A nanobody against ribosomal protein bS16, change by change

The starting design was a 123-residue nanobody set against bS16, a protein of the small ribosomal subunit, from Pseudomonadota. All structures and binding effects described here were computed rather than measured, and may be mistaken.

Target sequence: MSLKIRLSRGGKKSQPCYRIVVANSTSPRDGKFIENIGYYHPTLPDTGKRLSLDSERFLYWFKIGARPTDRVARLAHKTSELKAVVSEFFNPQKNKKSKESN

Starting nanobody: QVQLQESGGGLVQAGDSLRLSCAASGRILSSDIMGWFRQAPGKEREFVAASGSYTAYDDSVKGRFTISRNNAKNTVYLQMNSLKPEDTAVYYCVAVVDLDTSGNPYGDFKKYWGQGTQVTVSS

Structure prediction before any mutation:
């Protein structure tokens, strides 16, 4: 499945910032994307300003089949809204429940 | 449960239009998500468009493709204008059905796929 939720790099070398975007995996990592659903500023103090993630948009794309990268899954796990949704990435079982039917 | 059947594919020339249809059998509510993915030979299946609470498109098809939905017929459409050879692919319909009737957005859901319809765009 080609749909991913991933980081797209921006900002300066000494002040990196990332958009959290939904994109096809066939697109360049820092290129085209479908939707921007948040940001991550790793150089800011950990006072709640480092991460913004739209939980409703994340869940929408997750249901369609978007798979968060490991980095995005860790960020989503820090939010109360998405912690349970992404918990499988921290207790990995190869047989992920996907609710797909043919 | 739910079965999806695509139709409307075919062979056309660059610049032509096609309209794909996907009819669902079974229970699909207007609030459930329906959309389209495509897969070219040797490539991963990629997102094209989805409808639901709002409409989304991959950037490569914006302005050329339009998704629409007829809830009375339980059918989603993809109007594809200004077709290009890179649009050549098998187009798959997808439906995401919410299984939790209590309105819990984090409740269970199920995803269904159609069998696909071939679209070929010659230069």
């Amino acid at each position: 499945m080609s749909l991913k939720i991933r980081l797209s790099r921006g900002g300066k070398k000494s002040q990196p910032c990332y958009r959290i975007v939904v994109a096809n995996s066939t697109s360049p990592r820092d290129g085209k994307f479908i939707e921007n659903i948040g940001y991550y500023h790793p150089t800011l103090p950990d006072t709640g300003k480092r991460l913004s993630l739209d939980s409703e948009r994340f869940l929408y794309w997750f249901k369609i089949g978007a798979r968060p990268t490991d980095r995005v899954a860790r960020l989503a796990h820090k939010t109360s809204e998405l912690k349970a949704v992404v918990s499988e990435f921290f207790n990995p079982q190869k047989n992920k429940k996907s609710k797909e039917s043919n | 449960q739910v079965q999806l059947q695509e139709s409307g594919g075919g062979l056309v020339q660059a610049g032509d239009s096609l309209r794909l249809s996907c009819a669902a059998s079974g229970r699909i509510l207007s609030s459930d998500i329906m959309g389209w993915f495509r897969q070219a030979p040797g490539k991963e299946r990629e997102f094209v468009a989805a409808s639901g609470s709002y409409t989304a498109y991959d950037d490569s098809v914006k302005g050329r493709f339009t998704i629409s939905r007829n809830n009375a017929k339980n059918t989603v459409y993809l109007q594809m204008n200004s077709l290009k050879p890179e649009d050549t692919a098998v187009y798959y319909c997808v439906a995401v059905v919410d299984l939790d009737t209590s309105g819990n957005p984090y409740g269970d859901f199920k995803k269904y796929w159609g069998q696909g319809t071939q679209v070929t765009v010659s230069s």

Numbering runs sequentially along each chain and follows no antibody scheme. The nanobody bound with its framework as well as its three CDR loops. Its Phe37, Phe47 and Trp113 covered a greasy patch formed by the target's Met1, Leu3, Ile34, Trp61 and Ile64. CDR1 and CDR3 met the target helix carrying Tyr60, Lys63 and Ile64, while CDR2 stretched from the target's Arg57 to its Asn24 and Lys32. Each variant was built on the running best, initially this design, and compared with it.

The first variant combined Asp58Gly in CDR2 with Lys111Leu and Tyr112Glu in CDR3, and predicted binding was about unchanged. Gly58 gave up a hydrogen bond to the target's Asn24. Leu111 rested against the target's Ile64, where lysine had hydrogen-bonded to the backbone, and position 112 had no steady partner before or after. New contacts elsewhere may have offset the missing bonds. The starting design stayed the running best.

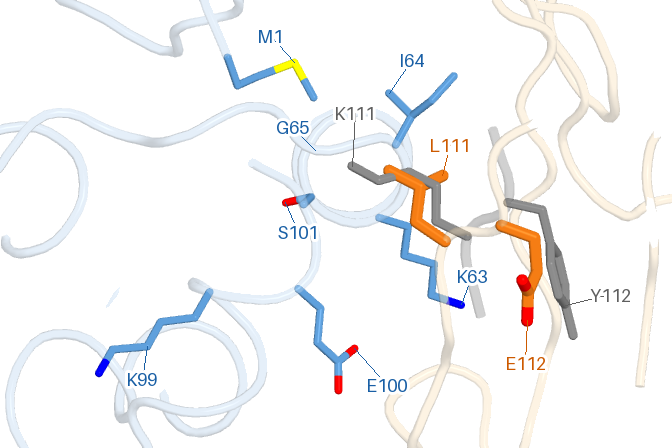
Lys111Leu and Tyr112Glu near the target's Lys63, Ile64 and Ser101, with old side chains gray, new ones orange and target residues blue. In every panel, a dashed line is a polar contact in that particular model; the text goes by what most predictions agree on, which may be fewer bonds.

Tyr54Lys, in CDR2, brought a large predicted gain. The tyrosine had simply leaned on the target's Arg57. Lysine kept that contact, formed a salt bridge with the target's Glu35 and made a backbone hydrogen bond with its Tyr60, as did the binder's Ser51. A flexible, positive side chain probably suited a site with a carboxylate within reach. This became the running best.

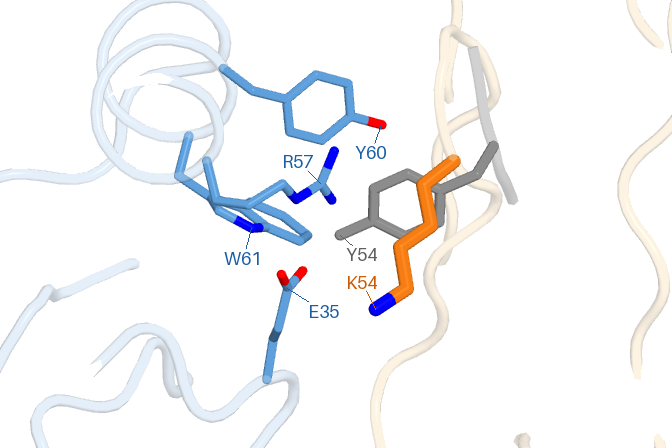
Tyr54Lys with the target's Glu35, Arg57, Tyr60 and Trp61.

Lys111Arg produced a predicted gain. Lysine had bonded to the backbone of the target's Ile64 alone, whereas arginine reached the backbone of Phe62, Lys63 and Ile64 and also lay against Ile64. Carbonyls at the end of a helix lack their usual partners, and arginine's broad guanidinium group can serve several at once, which likely explains the benefit. The change was carried forward.

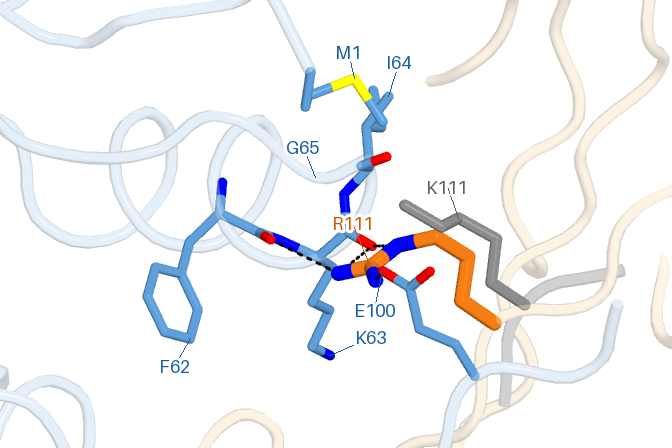
Lys111Arg beside the target's Phe62, Lys63, Ile64 and Gly65.

With Ser53Val, in CDR2, the prediction hardly moved. Valine has no hydroxyl, so the serine's hydrogen bond to the target's Arg57 disappeared and nothing replaced it. That bond was apparently worth little. The change was not kept.

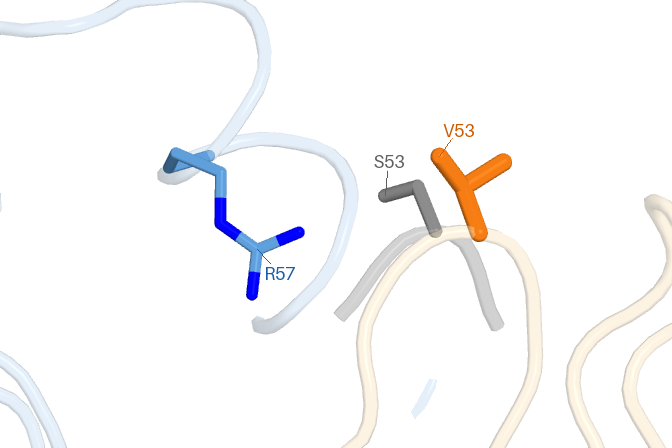
Ser53Val next to the target's Arg57.

Ile33Ala in CDR1, together with Lys110Glu and Tyr112Asp in CDR3, caused a large predicted loss. Ile33 had nestled against the target's Tyr60 and Ile64, and the short alanine held neither. Positions 110 and 112 had no steady contacts in either form, yet neighboring Arg111 lost its bonds to the backbone of the target's Phe62 and Ile64. Lost hydrophobic packing is a plausible cause, as is added negative charge facing a basic target, but the variant could not separate them. It was discarded.

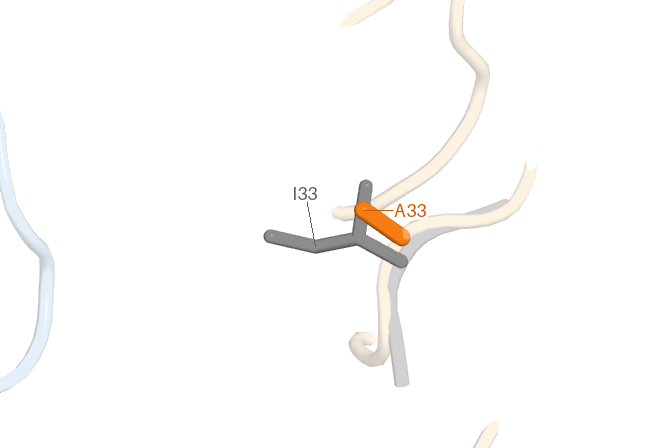
Ile33Ala, with the old binder laid onto the new pose and no target residue near enough to be drawn.

A predicted gain came from Ala56Lys and Asp59Trp in CDR2, made with Phe109Tyr in CDR3. Alanine had touched only the target's Trp61, while the longer lysine also lay along Ile34 and Glu35. Trp59 packed against the target's Lys32, giving up the aspartate's salt bridge, and Tyr109 stayed on the target's Lys63 but left Phe62. Arg111 also picked up backbone hydrogen bonding with the target's Ser101. Broader packing may have helped, though no single change could be credited. All three entered the running best.

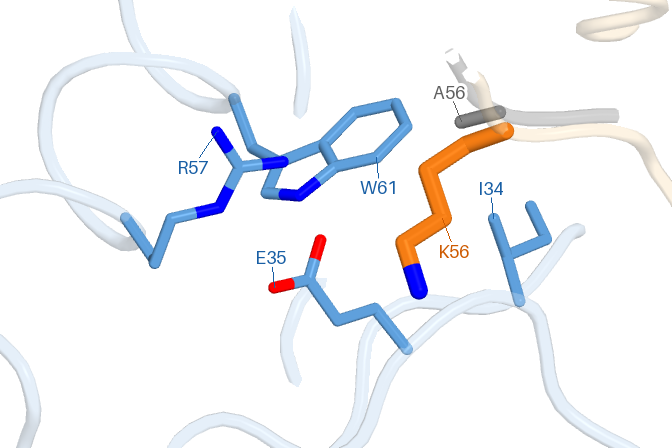
Ala56Lys with the target's Ile34, Glu35, Arg57 and Trp61.

Pro105Gly, in CDR3, left predicted binding level. Position 105 hydrogen-bonded to the target's Lys63 through its backbone, which glycine could do as well as proline. The ring seemed dispensable, but proline was retained.

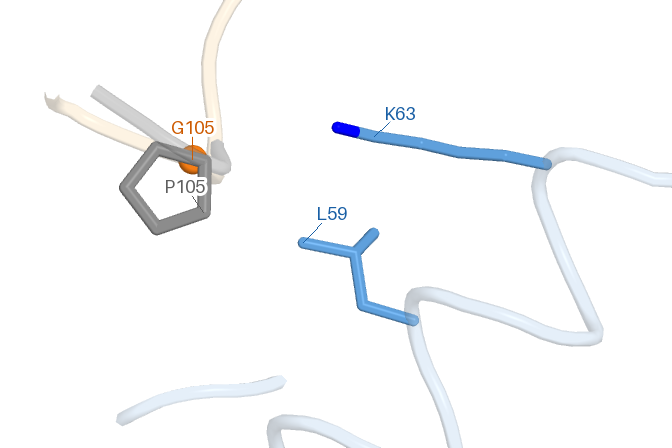
Pro105Gly near the target's Leu59 and Lys63.

At the same position, Pro105Phe made no appreciable predicted difference. The backbone bond survived, and the new ring settled against the target's Glu56, Leu59 and Tyr60, while the binder's Tyr106 slipped off the target's Val85. With three such different residues performing alike, the backbone was probably what counted here. Proline again stayed.

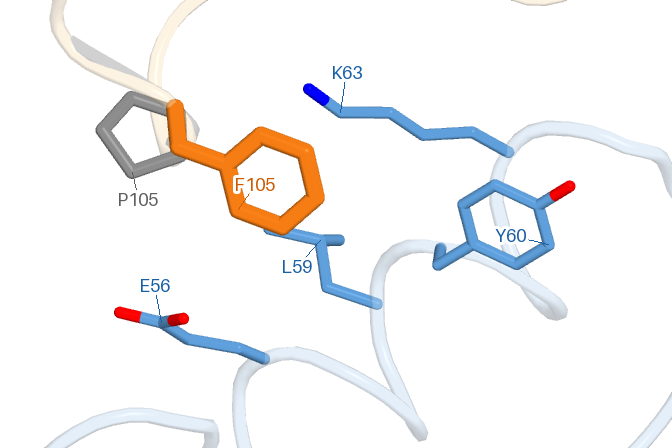
Pro105Phe with the target's Glu56, Leu59, Tyr60 and Lys63.

Gly52Ser, in CDR2, was neutral in the prediction. Serine pressed on the target's Tyr60, which glycine had only grazed, but the adjacent Ser51 lost its backbone bond to that tyrosine and Lys56 let go of the target's Ile34. This looked like an even trade, and it was not adopted.

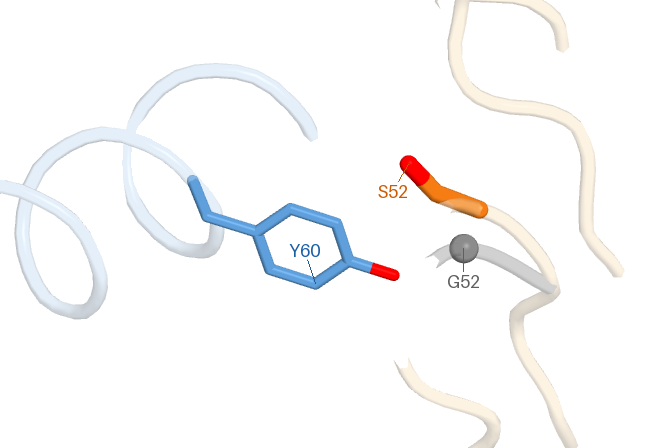
Gly52Ser beside the target's Tyr60.

Combining Tyr57Phe and Asp58Asn in CDR2 with Tyr112Phe in CDR3 led to a predicted loss. The aromatic residues only brushed the target, at its Ile34 and Ser101 respectively, before and after. The clearest difference was that Asn58 lacked the aspartate's hydrogen bond to the target's Asn24. However, Gly58 had shed that bond in the first variant without a net penalty, so the contacts did not fully explain this result. The running best stood.

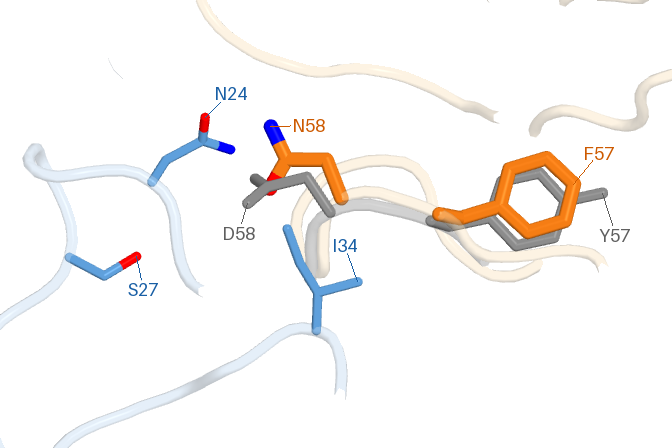
Asp58Asn and Tyr57Phe near the target's Asn24, Ser27 and Ile34.

Predicted binding held steady with Ala50Ser, in CDR2. Alanine had made only glancing contact with the target's Tyr60 and Ile64. The new hydroxyl hydrogen-bonded to Tyr60, but Ser51 again lost its own bond to that residue, so one link seemingly replaced another. Alanine was kept.

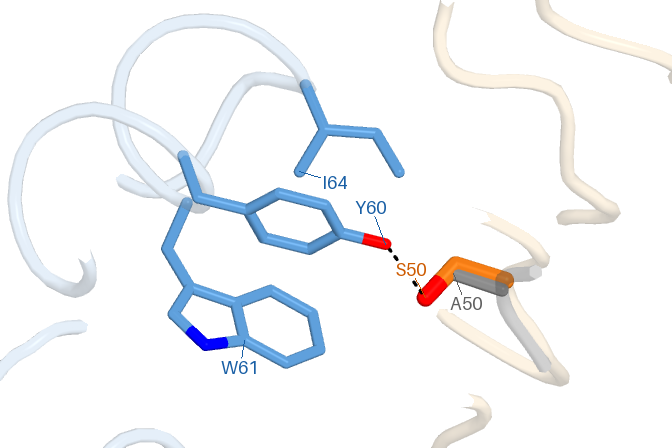
Ala50Ser with the target's Tyr60, Trp61 and Ile64.

Tyr57Leu gave neither a predicted gain nor a loss. Leucine skimmed the target's Ile34 just as tyrosine had, suggesting that this peripheral position had no need of a ring or a hydroxyl. It was not carried forward.

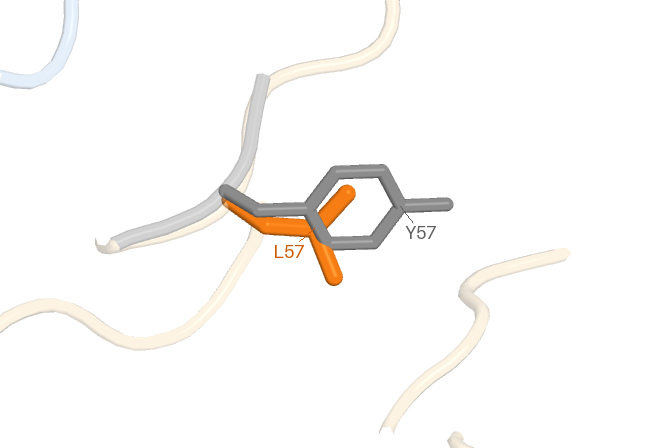
Tyr57Leu, with no target residue close enough to be drawn.

Lys56Ala, Trp59Asp and Arg111Glu together resulted in a large predicted loss. The complex could no longer be modelled with confidence, so there were no new contacts to read. The first two changes restored residues that had served in earlier designs, which cast suspicion on Glu111. A carboxylate cannot donate hydrogen bonds to the target's backbone at Lys63 as arginine did, and would be repelled by the carbonyls there. The variant also lowered the binder's charge considerably, so the blame remained an inference. It was dropped.

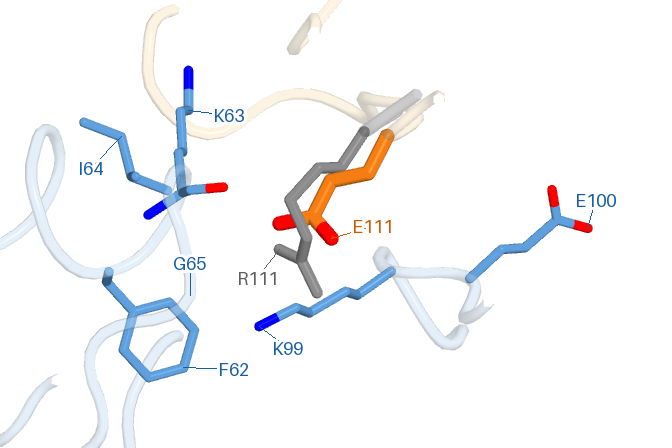
Arg111Glu near the target's Phe62, Lys63, Ile64 and Glu100.

Tyr112Phe on its own left the prediction much the same. The tyrosine's faint contact with the target's Ser101 vanished, as did a backbone bond from Arg111 to that serine. This made Phe112 an unlikely sole cause of the earlier loss alongside Phe57 and Asn58. Tyrosine remained.

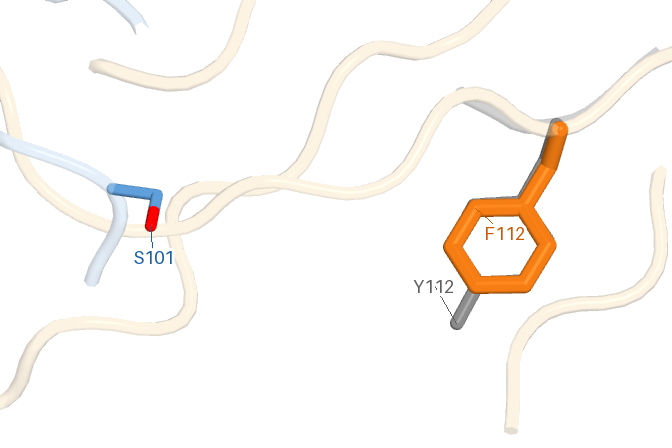
Tyr112Phe beside the target's Ser101.

For Lys56Thr, too, the predicted effect was negligible. Threonine kept contact with the target's Trp61 but not with Ile34 or Glu35, and Arg111 parted from the target's Ser101. Neither lysine's reach and charge nor the link to the target's tail therefore seemed essential. Lysine stayed in the running best.

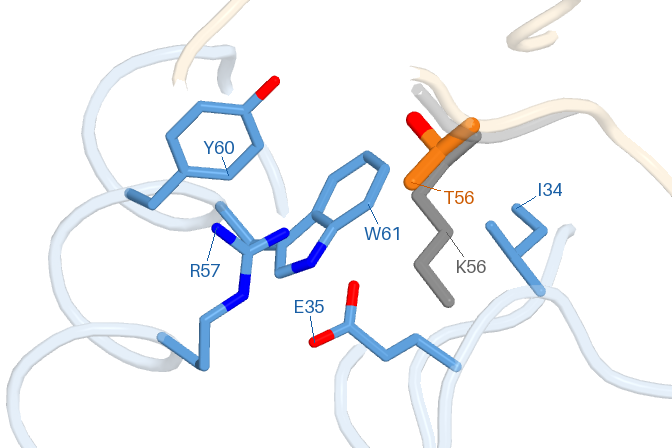
Lys56Thr with the target's Ile34, Glu35 and Trp61.

Asp58Gly, Tyr109Asn and Tyr112Asp added up to a large predicted loss. No reliable binding arrangement emerged, leaving only the old contacts to reason from. Gly58 had been tolerated before, whereas Asn109 removed the aromatic ring that had lain against the target's Lys63. Asp112 had now appeared in two large losses, although Glu112 had passed in the first variant, and none of these changes was tested alone. The variant was set aside.

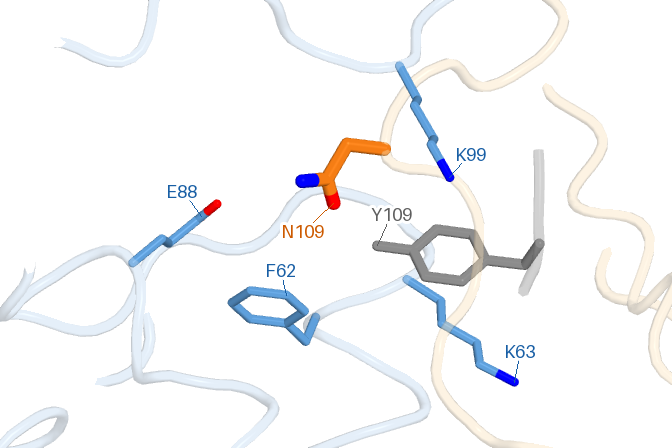
Tyr109Asn, with the variant laid onto the earlier design's pose, near the target's Phe62, Lys63, Glu88 and Lys99.

The best design overall carried Tyr54Lys, Ala56Lys, Asp59Trp, Phe109Tyr and Lys111Arg. It showed a large predicted gain over the start and had a confidently modelled interface.

Final nanobody: QVQLQESGGGLVQAGDSLRLSCAASGRILSSDIMGWFRQAPGKEREFVAASGSKTKYDWSVKGRFTISRNNAKNTVYLQMNSLKPEDTAVYYCVAVVDLDTSGNPYGDYKRYWGQGTQVTVSS

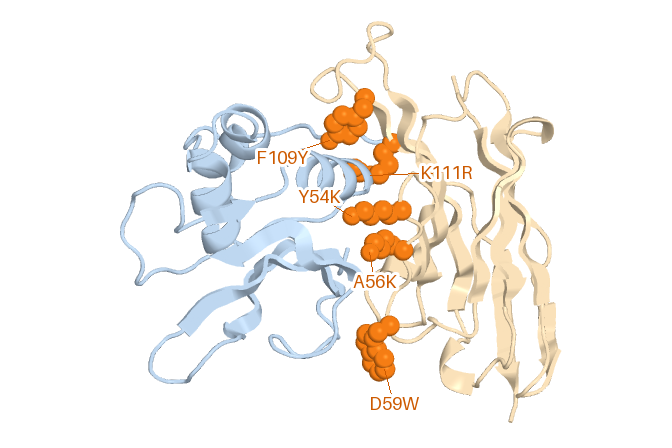
The final complex, with the target pale blue, the binder pale orange and side chains that differ from the start as orange spheres.

Against this target, the predictions favor a hydrophobic core with well-placed hydrogen-bond donors around it. The binder's Ile33, Phe37, Phe47 and Trp113 covered the target's Met1, Leu3, Ile34, Tyr60, Trp61 and Ile64 from start to finish, although only Ile33 was ever altered. The clearest preferences were for arginine at binder position 111, against the end of the target's helix, and lysine at 54, near the target's Glu35 and Arg57. That lysine's salt bridge was absent from the final model, where it sat close to the like-charged Arg57, so its advantage may not rest on that bridge alone.

More tentatively, the predictions favor an aromatic ring at binder position 109 over the target's Lys63, and aspartate at 58 facing the target's Asn24. Binder positions 50, 52, 53, 56, 57 and 105 accepted the single substitutions tried without benefit, even when contacts were added. The things to avoid, all inferred from combined changes, are shrinking Ile33, removing the ring at 109, and adding acidic residues across 110 to 112, particularly glutamate at 111 or aspartate at 112.